# Design review: a nanobody against a LIM zinc-binding domain-containing protein

The target was a LIM zinc-binding domain-containing protein from Verrucomicrobiaceae, possibly a single domain of it.

Target sequence: MSENSQPEPGVPIPREFHSEYEERPFQTCSRCGEALSTFASYQINKAFRKGECVFEYCFCEPCRDALLEEFSEESKANLMRHQNEHMRQDATSISACAFCGVKREVVPDQDFVITMLGAGLRMLDSLMICETCQLEMHELLSQKTRDVRRKFFEDLPGVPPDWEVWSPEEMEQHKHLKTTKTPDTKPVVKPTFTAKSDGRHQSEDGCMELIWAD

Starting nanobody, numbered sequentially along the chain: QVKLEESGGGSVQTGGSLRLTCAASGRILRSYAIGWFRQAPGKEREFVSGITRNGGYAGYADSVKGRFTISRDNAKNTVDLQMNSLKPEDTAIYYCAADFGFSFWKSESFIGYWGQGTQVTVSS

Computed backbone of the complex, before any changes:
Amino acid sequence: MSENSQPEPGVPIPREFHSEYEERPFQTCSRCGEALSTFASYQINKAFRKGECVFEYCFCEPCRDALLEEFSEESKANLMRHQNEHMRQDATSISACAFCGVKREVVPDQDFVITMLGAGLRMLDSLMICETCQLEMHELLSQKTRDVRRKFFEDLPGVPPDWEVWSPEEMEQHKHLKTTKTPDTKPVVKPTFTAKSDGRHQSEDGCMELIWAD
Amino acid sequence: QVKLEESGGGSVQTGGSLRLTCAASGRILRSYAIGWFRQAPGKEREFVSGITRNGGYAGYADSVKGRFTISRDNAKNTVDLQMNSLKPEDTAIYYCAADFGFSFWKSESFIGYWGQGTQVTVSS
Repeated sequence: MSENSQPEPGVPIPREFHSEYEERPFQTCSRCGEALSTFASYQINKAFRKGECVFEYCFCEPCRDALLEEFSEESKANLMRHQNEHMRQDATSISACAFCGVKREVVPDQDFVITMLGAGLRMLDSLMICETCQLEMHELLSQKTRDVRRKFFEDLPGVPPDWEVWSPEEMEQHKHLKTTKTPDTKPVVKPTFTAKSDGRHQSEDGCMELIWAD
Repeated sequence: QVKLEESGGGSVQTGGSLRLTCAASGRILRSYAIGWFRQAPGKEREFVSGITRNGGYAGYADSVKGRFTISRDNAKNTVDLQMNSLKPEDTAIYYCAADFGFSFWKSESFIGYWGQGTQVTVSS
């Protein structure tokens, strides 16, 4: 109770940010497989379509840095300008879109992304971006940056990609990140990119994930 | 865009204190995680301290833990770095930096805006 006694920062990680695949909080980086406890912070991202999580990952600080360092200067400048012009001052939770303010429970198709900054077993900050705002942010990226992101996520092991968010050609890359076997209720079949027949998805690069994320 | 200016630098004796202030103009600083970096002569710029957008978490380099305290004042649109028990090794140009996302990072590749820097000199 003392003002000089700093409580552990943040709050317990909410259920929305637990791994759907593991049915528990994330414990390792999705890219490098290292334990999250060895890093000062990490970022969890989840994409939802029609209310279901269709893509999730957790990046430790070095892996996120590696991705962002490959972005074109044009993309970095455009994203920073967009944040400067449009990010809401009250964007500190997943209850409403960080840019337009639409409430998560009333997003039309329930298509949105959420992200959090974590340390240890605590969530330090979070936000949500609705599909419309995510698409607007995607348009800010140069083709080089779109290619970098696509390739980076195609290399994530252990989660069969939805064509909309990644290409399946390069998913078999990292043994350390293969998920431990769980009950046969594993959520996904590896997608084969047999083509497009309905056009519900945004573009062939499948940008349904949080573009803004660190 | 965001324009960052540092103030509060100067010369001080070992064991002394200084308070650096990062002020933004043209934009609300609250939208950014804010970090302090420093660069001593002949060395690479290094992370000193950072604070999240909402102020819920602050981080420190090992070399300054317990001596430096970062805080933000959204009403004044400023972020301060209180530096106590200063040592000659703390002599450097100190830069305020605005992080590209909602959290601070040690890598410069996430920094969207830098201040011009303010000199801190600690004499023995």

All structures and outcomes here were computed, not measured, with each effect drawn from a comparison of predicted interfaces.

Mutant 1. I28L + Y32P lowered predicted binding relative to the parent (the best design so far, here the starting one). In CDR1, I28 had rested against target Q89, and Y32 against helix residues M80, Q83 and N84. The mutant could not be placed reliably and was dropped. Proline removes the ring and constrains the backbone, a plausible cause, although the swaps were not separated.

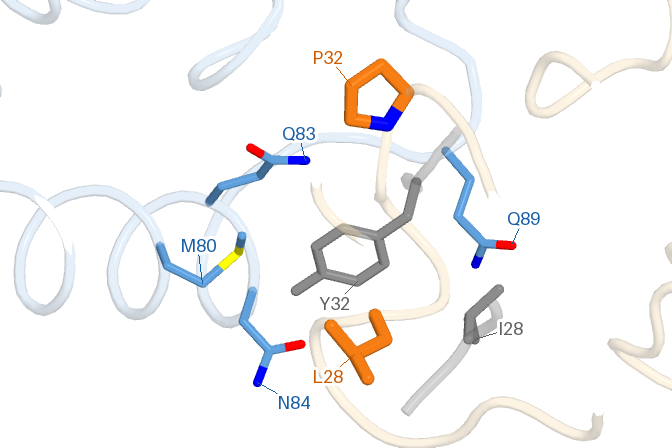
I28L + Y32P overlaid on the parent's pose near target M80, Q83, N84 and Q89, with old side chains gray, new ones orange and target residues blue. The close-ups each come from a single predicted structure, whose polar contacts are dashed; some don't hold up in repeat predictions, and the text doesn't count them.

Mutant 2. The F100V variant was predicted to engage the target less strongly than the parent. F100, in CDR3, had lain against target K76, L79 and M80, and with valine no dependable pose emerged. Valine is hydrophobic but probably too short to cover this patch, so F100 stayed.

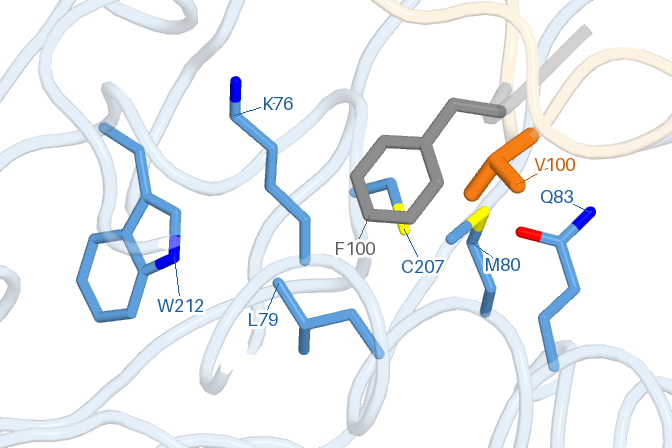
F100V beside target K76, L79 and M80.

Mutant 3. With Y32F + G56N, the modelled complex was likely tighter, and this became the parent. F32 kept tyrosine's contacts with target M80, Q83 and N84, suggesting the hydroxyl was dispensable. In CDR2, N56 brushed target L124 as well as P9, which glycine had grazed. Binder S31 also settled against target Q83, and binder R53 against M87. Neither swap could be credited alone.

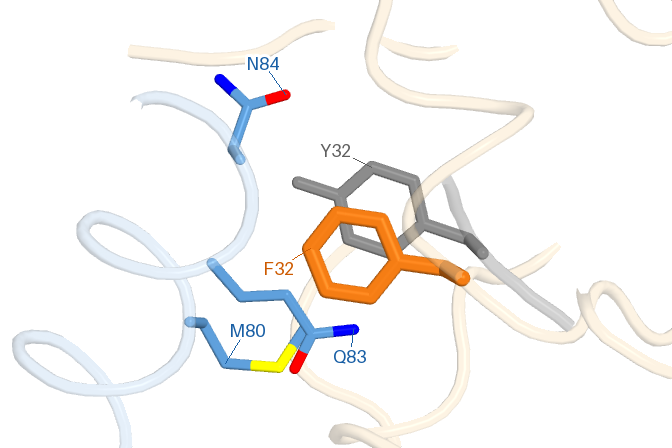
Y32F beside target M80, Q83 and N84.

Mutant 4. The expected effect of R53H + F104S was to weaken binding, and the parent stood. R53 had formed a salt bridge with target D125, hydrogen-bonded to the A91 backbone and leaned on M87, while F104 only grazed target E61. The mutant's placement was uncertain. Histidine is shorter and mostly uncharged, which made the loss of arginine the likelier cause.

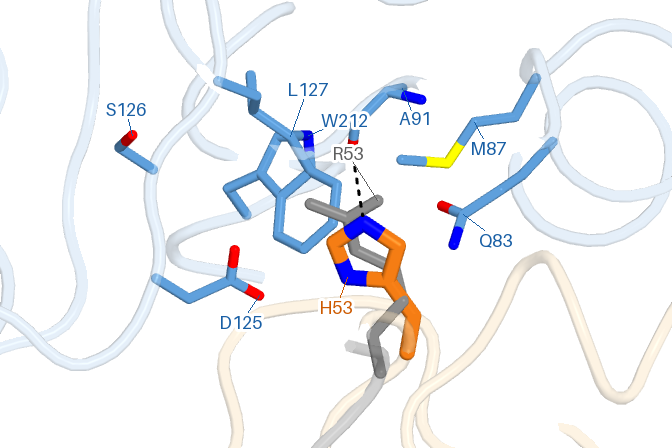
R53H near target M87, A91 and D125.

Mutant 5. F100I + F102D was predicted to be unfavorable for binding and was discarded. In the parent, F100 touched target L68, K76, L79, M80 and D214, while F102 lay across Q43 and the strands bearing T115 to L117 and D125 to L127. No trustworthy pose remained. Both rings were gone, and the new aspartate would presumably have put a negative charge beside target leucines and D125.

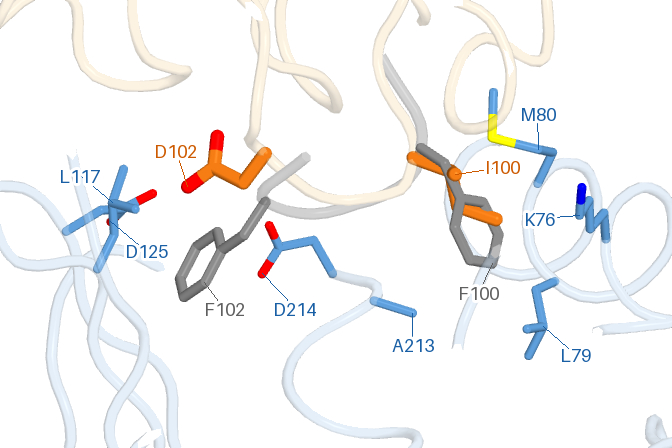
F100I + F102D near target K76, L79, M80, L117 and D125.

Mutant 6. I28E + G101R sent predicted binding sharply down, so the parent was kept. I28 had contacted target N84, and G101 had lightly touched Q83 and D214. The mutant had no reliable placement. An arginine between the binder's F100 and F102 may not have fitted, though the glutamate could also have contributed.

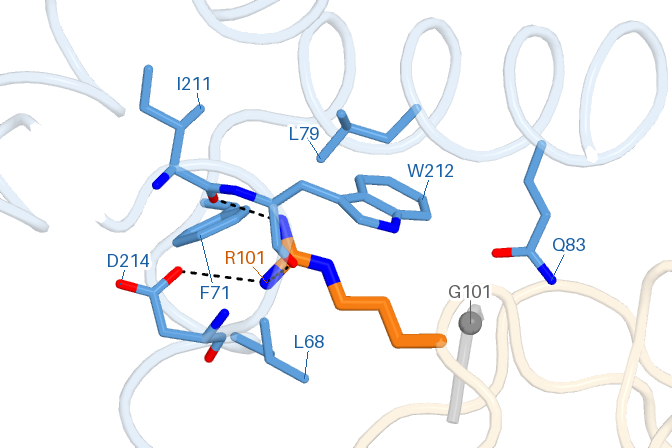
G101R near target L79, Q83, W212 and D214.

Mutant 7. The T52F + F100Y variant engaged the target less strongly in the prediction and was set aside. T52 had only skimmed target L117, while F100 occupied the patch around L68, L79 and M80. The pose again became uncertain. A hydroxyl may have suited that greasy patch poorly, or the new ring at 52 may have crowded CDR2.

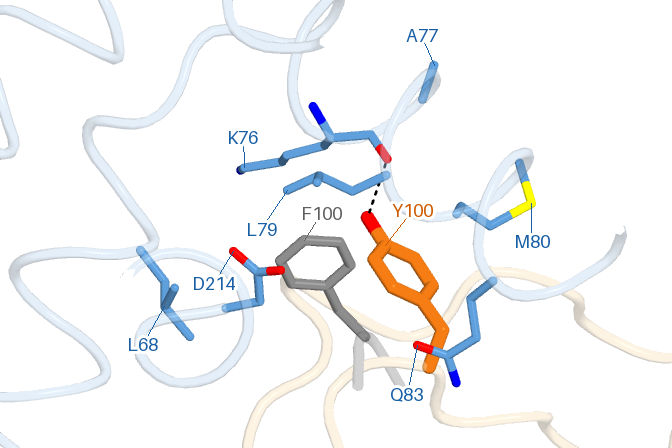
F100Y near target L68, K76, L79 and M80.

Mutant 8. The complex bearing S31V + F110L was predicted to be much tighter, and it became the parent. V31 kept the backbone hydrogen bond to target Q83, but its side chain lay against M87 and Q89, perhaps offering them a better nonpolar surface than serine. L110 touched target L68 and E69, where phenylalanine had touched D65 and L68. Elsewhere, binder R27 gained a hydrogen bond to the target's N84 backbone and S107 one to E69, while W105 met L68 and R53 left M87. The gain belonged to the pair.

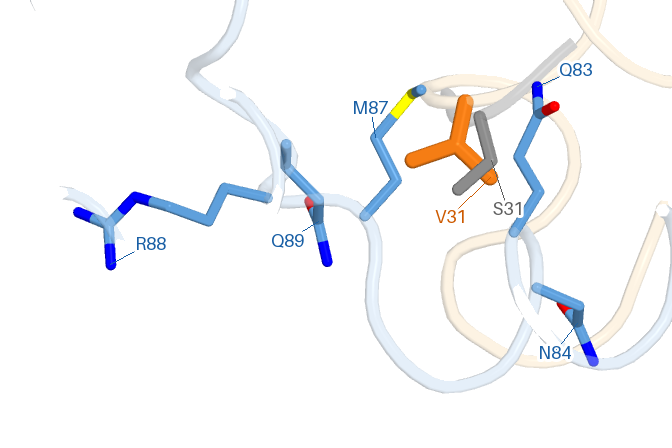
S31V beside target Q83, M87 and Q89.

Mutant 9. W105S strengthened computed binding and was carried forward. The CDR3 tryptophan had pressed against target R64, D65, L68 and D214, whereas serine merely brushed D65. Binder F102 picked up target S126, and F100 lost K76. Reduced contact did not readily explain the gain, but a small polar side chain may have suited this largely charged spot better than a bulky ring.

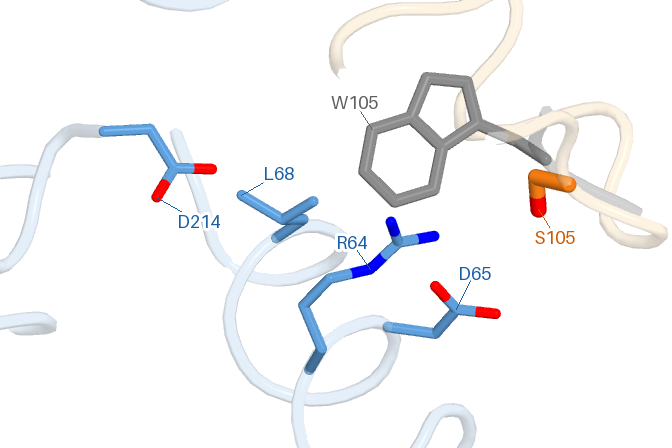
W105S near target R64, D65, L68 and D214.

Mutant 10. F32M + N54W was unfavorable for predicted binding and was not kept. M32 retained the contacts with target M80, Q83 and N84. N54 had hydrogen-bonded to the target's L124 backbone and touched D125; tryptophan instead bonded to D125 and reached T92. Binder Y57 also gained target A40 and A119. The added contacts did not account for the decline, which may have reflected the lost backbone bond or the missing ring at 32.

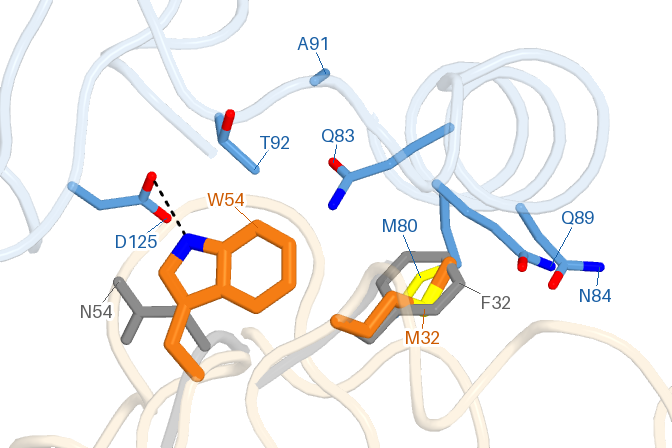
F32M + N54W near target M80, Q83, N84, T92 and D125.

Mutant 11. F102Y + S105L brought modelled binding far below that of the parent, which remained. F102 had covered the strand surface around target L117 and L127, and S105 had just reached D65. The mutant could not be positioned with confidence. Burying a hydroxyl at 102 or returning hydrophobic bulk to 105 could each have been responsible.

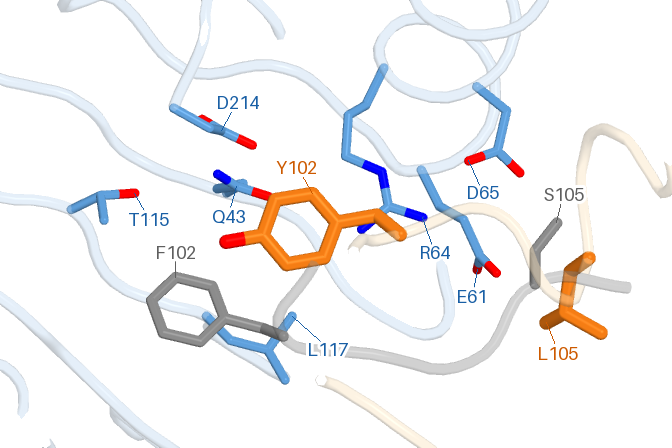
F102Y + S105L overlaid on the parent's pose near target Q43, D65, T115 and L117.

Mutant 12. The D99M + S103T variant was expected to engage the target more strongly, and it replaced the parent. D99 had grazed target M80, and methionine extended that light contact to R64 and L68. T103 stayed against target L117, and binder S105 gained a hydrogen bond to D65. Removing a charge and adding a methyl group may both have suited these nonpolar neighbors, but neither was tested alone.

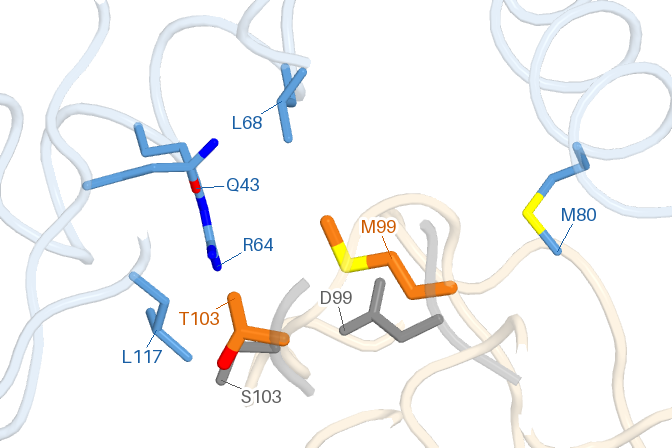
D99M + S103T near target R64, L68, M80 and L117.

Mutant 13. With R30S + K106T, the predicted complex was likely no different, and the parent was retained. R30 had lain against target Q89, which serine scarcely reached. Neither residue at 106 made lasting contact with the target, so both positive charges appeared dispensable.

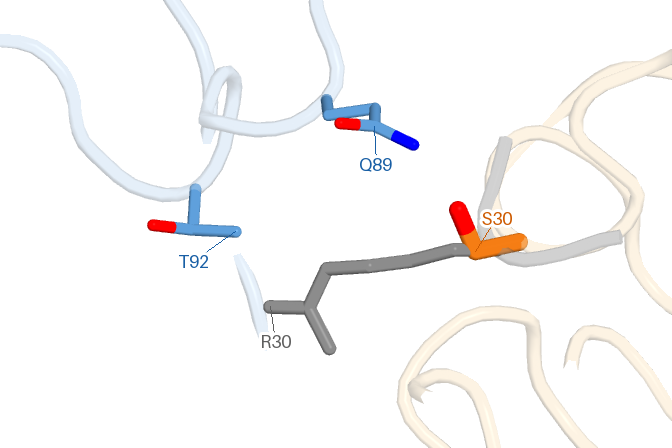
R30S near target Q89 and T92.

Mutant 14. I28S + N56S left computed binding about as it was and was not adopted. S28 touched target Q89, whereas I28 by now had no stable partner. S56 stayed against target L124 but lost asparagine's hydrogen bond to its backbone. Binder Y113 gained target N84 while Y57 lost L124, so gains and losses may have cancelled.

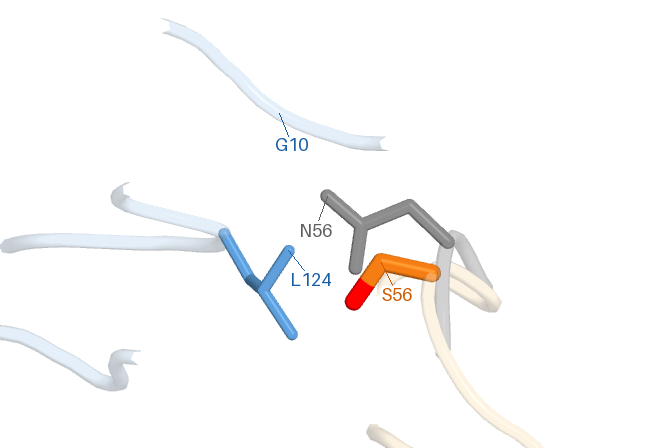
N56S near target G10 and L124.

Mutant 15. I28V + R30S was predicted to be favorable for binding and became the parent. V28 lightly touched target N84, S30 now hydrogen-bonded to Q89 as well as resting on it, and binder F100 reached target F71. R30S had brought no gain alongside K106T, so valine may have helped position the serine, although no mutant isolated this.

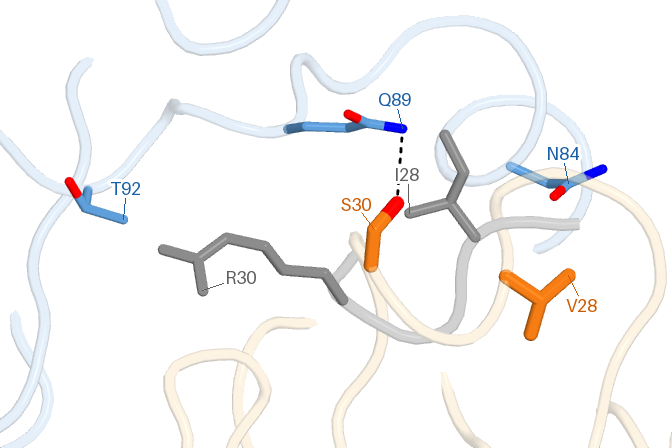
I28V + R30S near target N84, Q89 and T92.

Mutant 16. L110M lowered predicted binding and was dropped. Leucine had touched target D65, L68 and E69, but methionine kept only L68. Binder S109 moved against E69, while F100 lost F71. Branched leucine probably fitted this helix face better than flexible methionine or, judging less directly from mutant 8, phenylalanine.

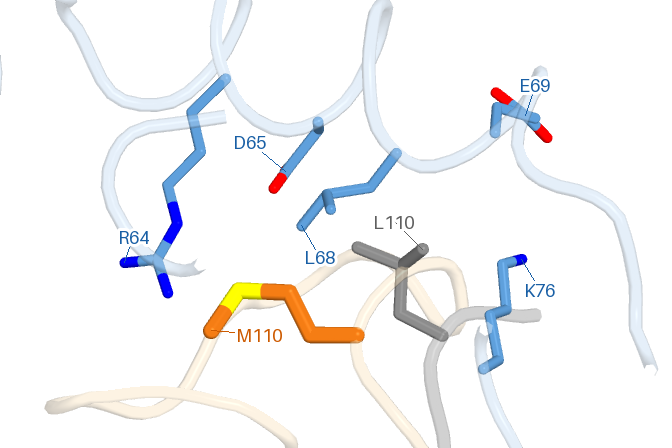
L110M beside target D65, L68 and E69.

The best design overall was mutant 15, carrying I28V + R30S + S31V + Y32F + G56N + D99M + S103T + W105S + F110L. Its interface was modelled with confidence, and its predicted binding was far better than at the start.

Final sequence: QVKLEESGGGSVQTGGSLRLTCAASGRVLSVFAIGWFRQAPGKEREFVSGITRNGNYAGYADSVKGRFTISRDNAKNTVDLQMNSLKPEDTAIYYCAAMFGFTFSKSESLIGYWGQGTQVTVSS

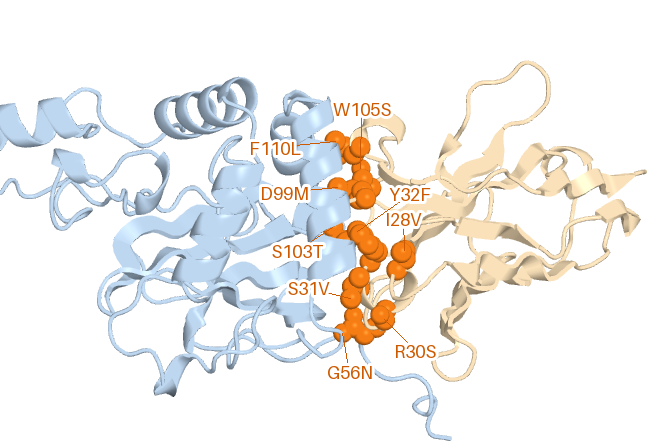
The final complex, with the target pale blue, the binder pale orange and side chains changed from the start as orange spheres.

For this target, the predictions favored hydrophobic CDR3 anchors: F100 against target L68, F71, K76, L79 and M80, F102 on the strands around L117 and L127, and leucine at 110 against L68. Beside them, small hydroxyl-bearing residues at binder 105, 107 and 109 bonded to the acidic D65 and E69. In CDR1, the favored design had nonpolar V31 and F32 against the target's M80 to Q89 stretch, with S30 bonding to Q89. In CDR2, it had R53 paired with target D125, and asparagines at 54 and 56 bonding to the L124 backbone.

The predictions argued most directly against valine at binder 100, tryptophan at 105 and methionine at 110. On evidence from paired swaps, they also disfavored other replacements of F100 or F102, losing R53, proline at 32, and large side chains at 54 or 101.